Student: How does a nanobody grip a largely helical site where greasy tryptophan and leucine side chains sit beside positively charged lysines? The target is a DUF4327 family protein from an unclassified Acaryochloris.

Target sequence: MPQSVLHPMGKLQRQVQSLVNSHKLKPTDSLWKVGLLFPDRWSYWKQELLDFEFSMQDPIQSFLDVETWEED

Starting nanobody: QVQLQESGGGLVQAGGSLRLSCAGSGRTFSNAIVAWFRQAPGKEREFVSSILFSDGSTVYRDSVKGRFTIARDNAANAVYLQMNSLKPEDTAVYYCAADLLDSVGWYWGQGTQVTVSS

Modelled complex:
Amino acid sequence: MPQSVLHPMGKLQRQVQSLVNSHKLKPTDSLWKVGLLFPDRWSYWKQELLDFEFSMQDPIQSFLDVETWEED
Amino acid sequence: QVQLQESGGGLVQAGGSLRLSCAGSGRTFSNAIVAWFRQAPGKEREFVSSILFSDGSTVYRDSVKGRFTIARDNAANAVYLQMNSLKPEDTAVYYCAADLLDSVGWYWGQGTQVTVSS
């Protein structure tokens, strides 16, 4: 529970949620769209997403629905 | 596993235009992000523009918005960067890079030199 707020993926999750709230992303967009918007560290984020068994074709909402992140 | 070949660089006067091309071989770009980065001597490489091949969505660095246009050609497995209203600060080596569905990390081309003189 509190661990997810400090986890790096929790930080990305909050940034992506903010973009959805401001209508710069749609929850139905693919996770590829995160790669478009965060190119500088994308290889790092993509590796983390793949390690948590996401596909780039998955909707952003599936990433936003994660309630807790395990410690690395 | 994918090879990227940039072309179209050269010397141009400020205010001029160039069109860069990036051809991919070995793997299709159909489910990929393809991006342009650039690096001036003594500076860190910086993002310029990207396109998602699956839906054509694009992103631009603020300093090039309105001047540069990225486009895809699915049939040719290629990406183009139309650079208009060029400025001396656009002088750099331009790199094509691809991020493919089933891999991690960017595949890089060898780069093409763009030089904008005043």

Tutor: It has to accommodate both chemistries. At the start, binder Ile33, Leu52, Val59 and Leu101 cover the patch around target Trp32 and Leu36, while binder Asp55 and Asp99 form salt bridges with target Lys33 and Lys46, respectively. Numbering is sequential along each chain, not by an antibody scheme. Every structure and change in binding here is a prediction rather than a measurement.

Student: Would D55G+L100P+L101E make the binder better?

Tutor: Probably not; predicted binding is far worse than for the start, which remains the current lead. Binder Gly55 loses the salt bridge to target Lys33. Binder Glu101 keeps target Trp32 and gains a backbone hydrogen bond to Lys46, but leaves Met56 and Gln57. Binder Pro100 retains its backbone bond to target Lys46. Lost charge pairing and packing may both matter, but the edits cannot be separated.

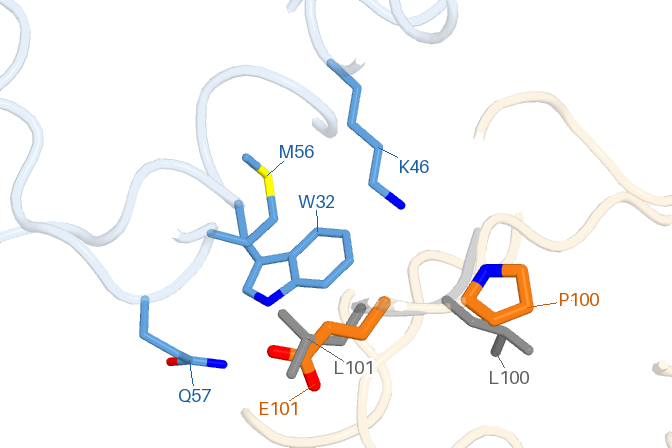
The L101E and L100P edits with target Trp32, Lys46, Met56 and Gln57, showing old side chains in gray, new ones in orange and target residues in blue. Here and below, any dashes link polar atoms that lie close in one sampled model; the text goes by what most predictions agree on, which may be fewer bonds.

Student: I'm thinking about A32S+D55R+S103A. Is it worth it?

Tutor: Probably not; binding is predicted to fall sharply, and no reliable bound arrangement emerges. In the current lead, binder Ala32 grazes target Trp32, binder Ser103 has a backbone hydrogen bond to target Lys46, and binder Asp55 pairs with target Lys33. Arginine could repel that lysine, though this is only an inference.

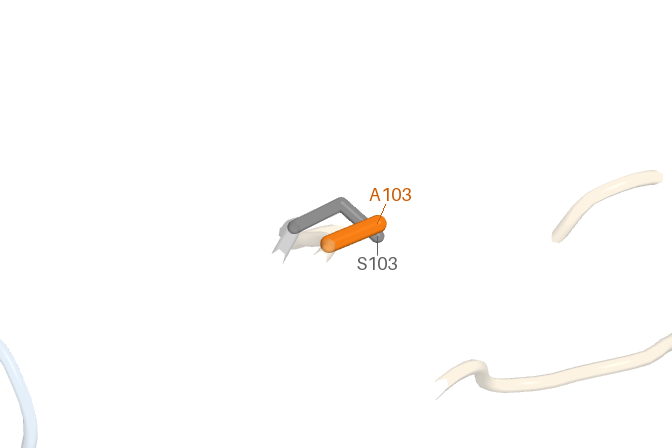
The binder's S103A edit, with no target residue near enough to draw.

Student: Is S57Y good or bad for binding?

Tutor: Bad, by the prediction. In CDR2, binder Ser57 hydrogen-bonds to target Lys33. Tyrosine lies against target Lys33 and Leu36 but gives up that bond, and its large ring may fit this spot poorly.

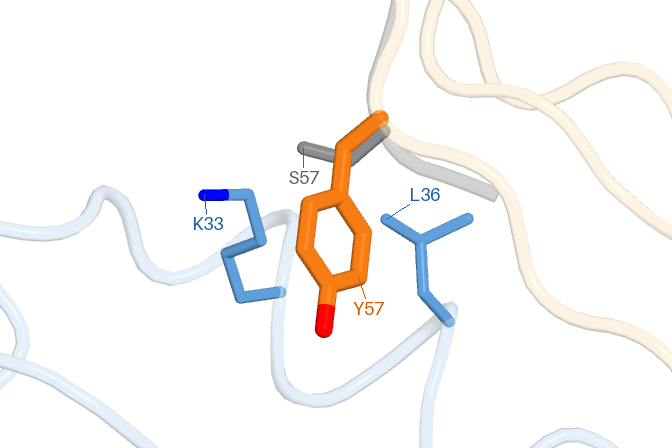
The S57Y edit beside target Lys33 and Leu36.

Student: Is binding preserved in the A32N+S50N+S57T variant?

Tutor: Preserved and improved, as modelled, so this becomes the current lead. Binder Ser50 in CDR2 hardly reaches target Leu36, whereas asparagine rests against it and hydrogen-bonds to its backbone. Binder Thr57 loses the hydrogen bond to target Lys33 but touches both it and Leu36, and binder Asn32 stays peripheral. Elsewhere, binder Asn31 gains a backbone hydrogen bond to target Trp32, and binder Trp106 meets target Trp42. The longer polar reach of binder Asn50 is a plausible cause, though this variant does not isolate it.

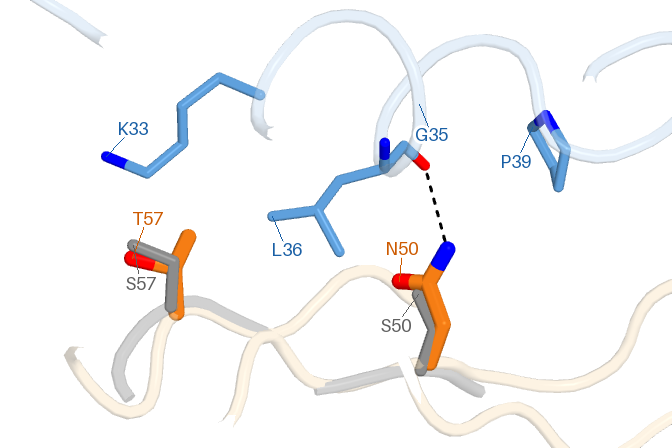
The S57T and S50N edits with target Lys33, Gly35, Leu36 and Pro39.

Student: True or false: relative to the current lead, I51R would favor binding.

Tutor: False; binding is expected to stay about the same, and the edit is not kept. Isoleucine and arginine at this CDR2 position both merely brush target Leu36, so the new charge probably has little to act on. The backbone bond from binder Asn31 drops out without evident cost.

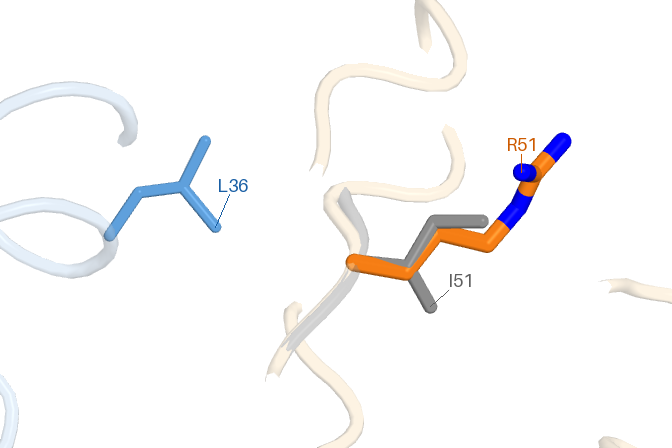
The I51R edit near target Leu36.

Student: Would D55S improve the binder?

Tutor: Probably not; predicted binding looks worse. The salt bridge from binder Asp55 to target Lys33 disappears, and the short, neutral serine finds no lasting partner. Binder Val59 picks up target Leu37, apparently too little to replace the charge pair.

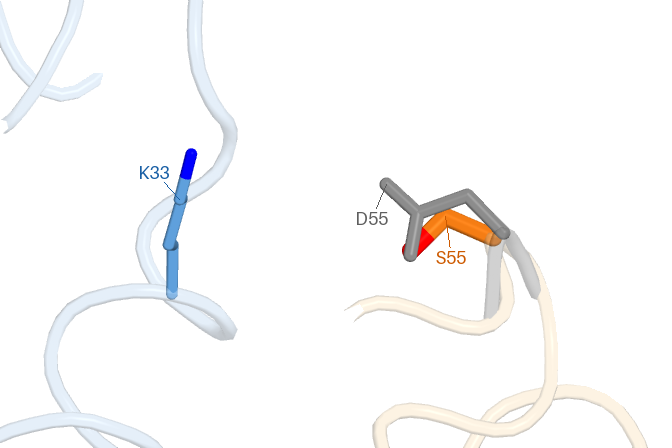
The D55S edit with target Lys33.

Student: Is L101S+S103D+G105I worth making?

Tutor: Probably not; binding is predicted to fall. In CDR3, binder Ser101 still touches target Trp32 but lacks leucine's contacts with target Met56 and Gln57. Binder Asp103 keeps the backbone bond to target Lys46 without adding a salt bridge. Binder Gly105 skims target Ser43, and isoleucine there makes no stable contact. Losing leucine's nonpolar surface is one possible explanation.

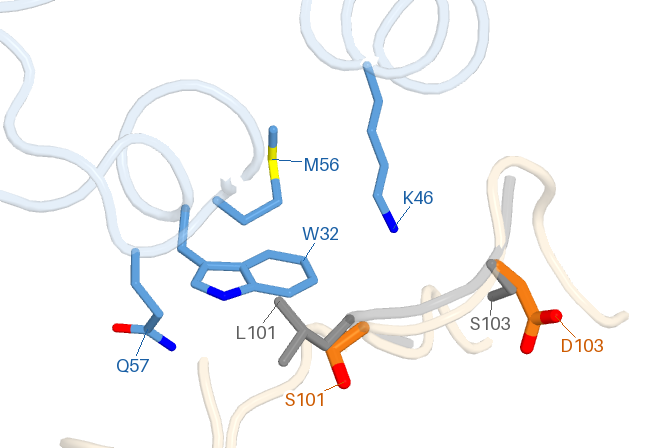
The L101S and S103D edits with target Trp32, Lys46, Met56 and Gln57.

Student: Good or bad for binding: N50S+L101E+S103E?

Tutor: Bad, as computed. Binder Ser50 gives up the hydrogen bond to the backbone of target Leu36. Binder Glu101 stays on target Trp32 and hydrogen-bonds to Gln57, but loses Met56. Binder Glu103 only maintains the backbone bond to target Lys46. Neither added acid finds a salt bridge, although the blame cannot be assigned to one edit.

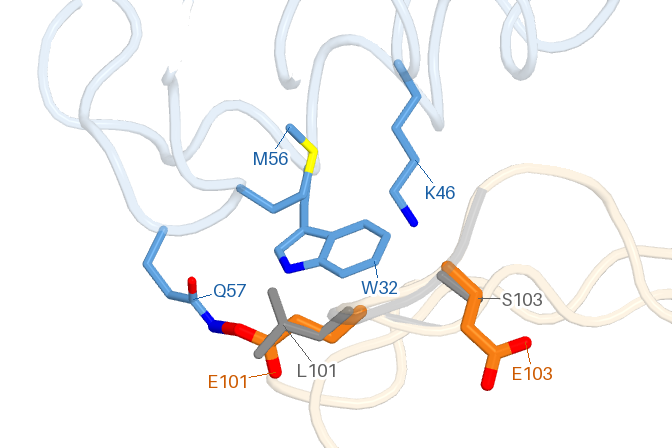
The L101E and S103E edits with target Trp32, Lys46, Met56 and Gln57.

Student: Does the D99E variant preserve binding?

Tutor: No, predicted binding is greatly reduced. Like aspartate, glutamate at this CDR3 position hydrogen-bonds to target Trp42 and forms a salt bridge with Lys46, so its own contacts do not explain the drop. Binder Asn31 loses its backbone bond and binder Trp106 leaves target Trp42. Perhaps the extra methylene group shifts the surrounding fit.

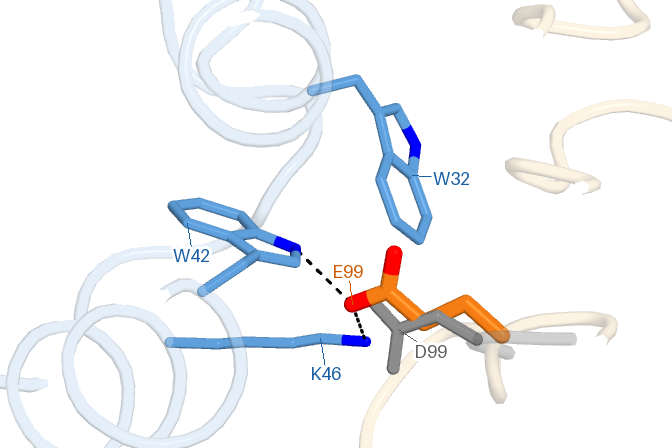
The D99E edit among target Trp32, Trp42 and Lys46.

Student: True or false: N32Y would bind better than the current lead.

Tutor: False; little change is expected, and the current lead stands. Binder Asn32 in CDR1 only grazes target Trp32, and tyrosine makes no persistent contact, so its ring probably stays outside the interface. Binder Val59 gains target Leu37, while binder Asn31 loses its backbone bond.

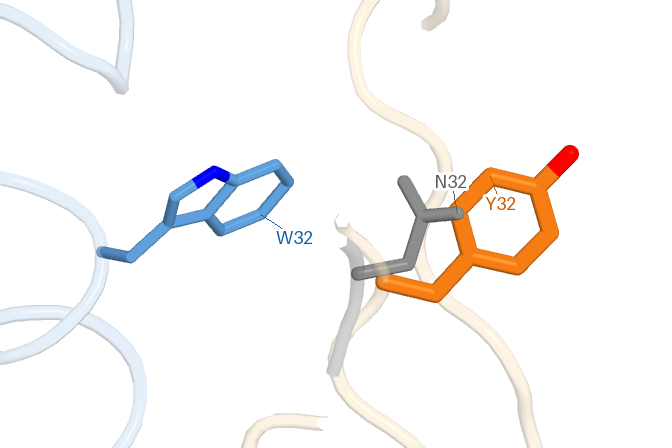
The binder's N32Y edit near target Trp32.

Student: Would L52Y make a better binder?

Tutor: Probably not; it looks worse in the prediction. Leucine and tyrosine at this CDR2 position both sit against target Trp32, Lys33 and Leu36. Binder Asn31 loses its backbone bond, but that also happens in neutral variants, so the contacts give no clear answer. A rigid, hydroxyl-tipped ring may suit this patch less well than leucine.

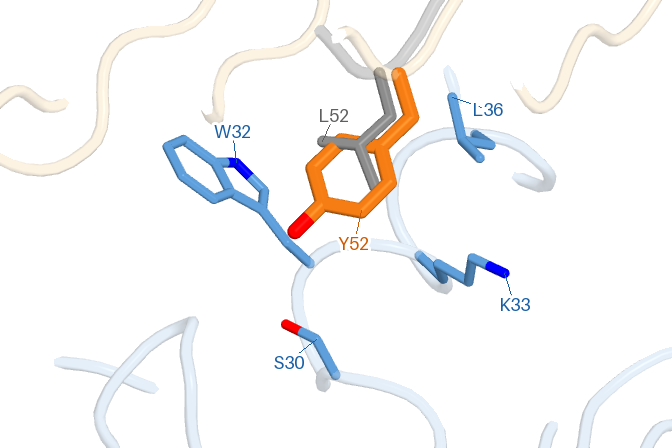
The L52Y edit with target Ser30, Trp32, Lys33 and Leu36.

Student: I'm considering N50S alone. Worth it?

Tutor: Probably not; a large fall in binding is predicted. Serine loses both the packing against target Leu36 and the hydrogen bond to its backbone, although binder Ile33 gains target Trp42. This isolates binder Asn50 and supports its part in the earlier gain. The drop is larger than with N50S+L101E+S103E, a difference the contacts do not clearly explain.

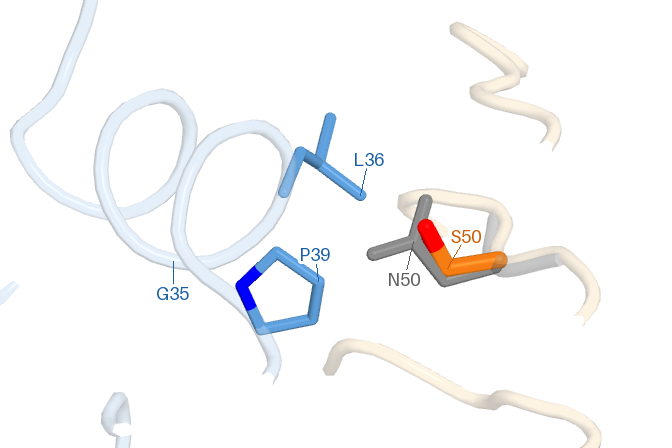
The N50S edit with target Gly35, Leu36 and Pro39.

Student: And N50K, good or bad?

Tutor: Bad for predicted binding. Lysine still lies against target Leu36 but makes no hydrogen bond to its backbone. Other contacts shift: binder Asn31 gains target Gln57, for example, while binder Ile33 and Phe47 lose target Gly35 and Pro39, respectively. Length alone seems a poor substitute for a well-placed amide.

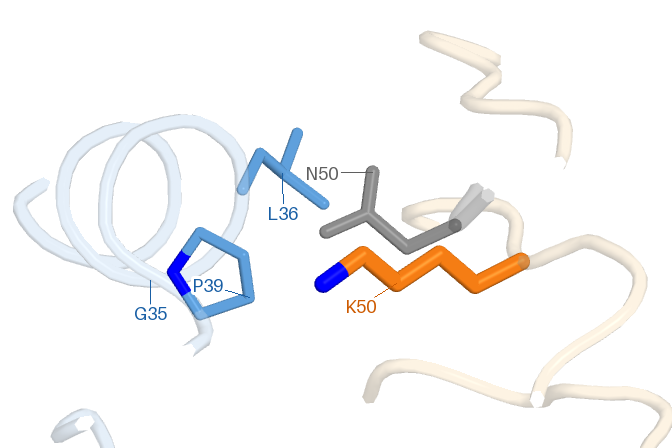
The N50K edit with target Gly35, Leu36 and Pro39.

Student: Is binding preserved with N31H?

Tutor: Yes, it is predicted to be essentially preserved, though the edit is not carried forward. Histidine at this CDR1 position makes the same backbone hydrogen bond to target Trp32 as asparagine. A main-chain bond can survive a side-chain swap, which may explain the tolerance.

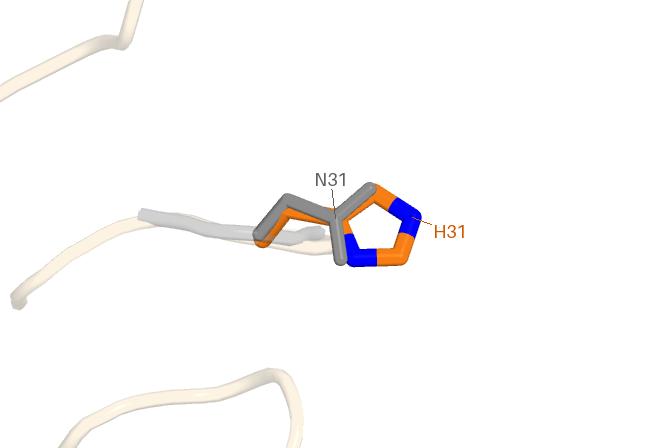
The binder's N31H edit, with no target residue close enough to show.

Student: True or false: D99F would favor binding.

Tutor: False; it is expected to disfavor binding strongly. The variant cannot be placed reliably on the target, so its contacts are unknown. Phenylalanine lacks the carboxylate with which binder Asp99 engages target Trp42 and Lys46, and its bulk may add to the problem.

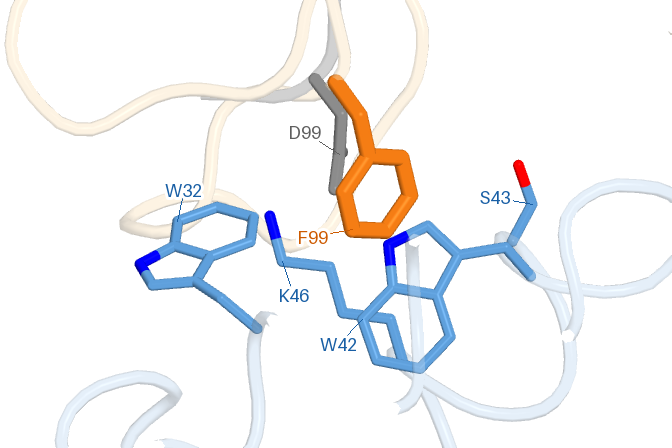
The D99F variant laid onto the earlier design's pose, with target Trp32, Trp42, Ser43 and Lys46.

Student: Would I33V make the binder better?

Tutor: Probably, yes. Predicted binding improves, and this becomes the current lead. Valine, one carbon smaller, keeps this CDR1 position against target Trp32 and Leu36 but leaves Gly35. Binder Leu52, Asp99 and Trp106 also lose packing against target Lys33, Lys46 and Trp42, respectively, while binder Asp99 keeps its salt bridge and now touches target Trp32. These changes do not readily explain a gain; the smaller side chain may relieve crowding.

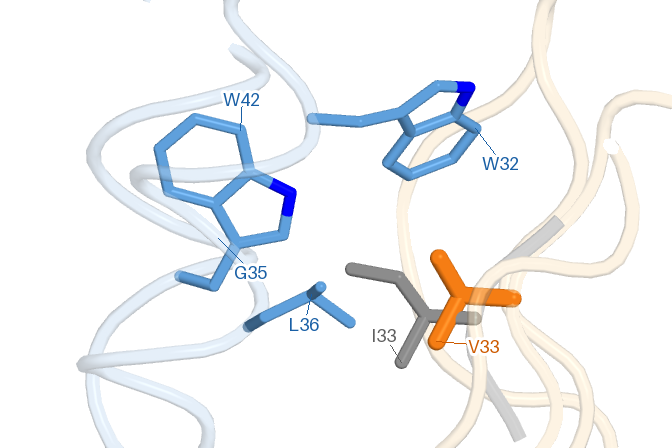
The I33V edit with target Trp32, Gly35, Leu36 and Trp42.

Student: Is L52W worth a try?

Tutor: Probably not; binding is predicted to fall steeply. Binder Leu52 nestles against target Trp32 and Leu36, whereas tryptophan yields no trustworthy complex. Together with the tyrosine result, this suggests limited room for an aromatic ring.

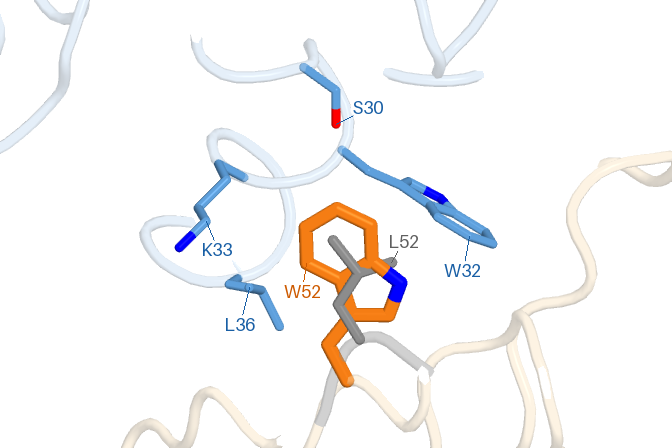
The L52W edit with target Ser30, Trp32, Lys33 and Leu36.

Student: Good or bad: D99F, now with binder Val33 in place?

Tutor: Bad, by a wide predicted margin. Again no dependable bound structure emerges. Phenylalanine cannot reproduce the aspartate's hydrogen bond to target Trp42 or its salt bridge with target Lys46, and the smaller valine apparently offers no rescue.

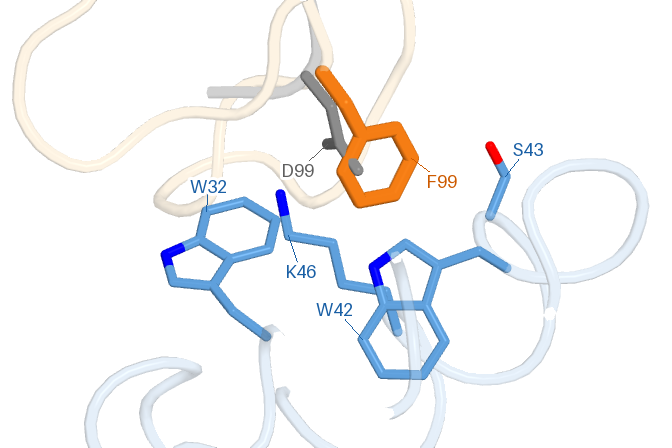
The D99F variant overlaid on the earlier design's pose, beside target Trp32, Trp42, Ser43 and Lys46.

Student: Which design comes out best overall?

Tutor: The one carrying A32N+I33V+S50N+S57T. It is predicted to bind better than the start, and its interface is modelled with confidence.

Final sequence: QVQLQESGGGLVQAGGSLRLSCAGSGRTFSNNVVAWFRQAPGKEREFVSNILFSDGTTVYRDSVKGRFTIARDNAANAVYLQMNSLKPEDTAVYYCAADLLDSVGWYWGQGTQVTVSS

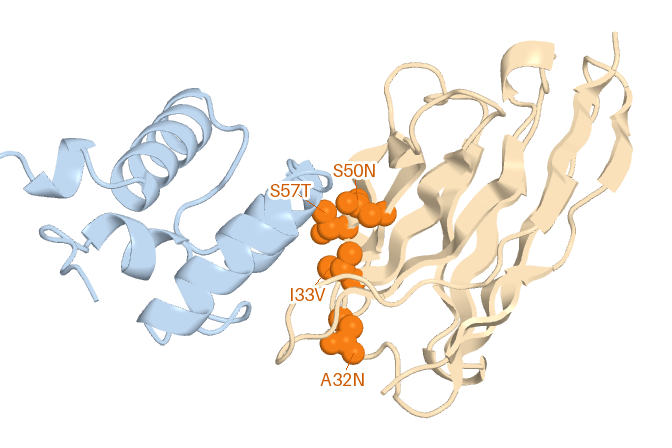
The whole final complex, with the target in pale blue, the binder in pale orange and the side chains that differ from the start as orange spheres.

Student: So what does this target want from a binder?

Tutor: The predictions favor precisely placed polar groups around a compact nonpolar patch. On the binder, that means Asp99 for target Trp42 and Lys46, Asp55 for target Lys33, and Asn50 for the backbone of target Leu36. Modest aliphatic side chains, binder Val33 and Leu52, suit target Trp32 and Leu36. Binder Leu101, spanning target Trp32, Met56 and Gln57, also seems worth keeping, though that evidence comes only from combined edits. Binder positions 31, 32 and 51 tolerate the single edits tried.

The predictions argue against aromatic rings at binder positions 52, 57 and 99, serine or lysine at 50, and removing the charge at 55. At binder position 99, even glutamate is disfavored, so the site appears to need aspartate's short reach as well as its charge.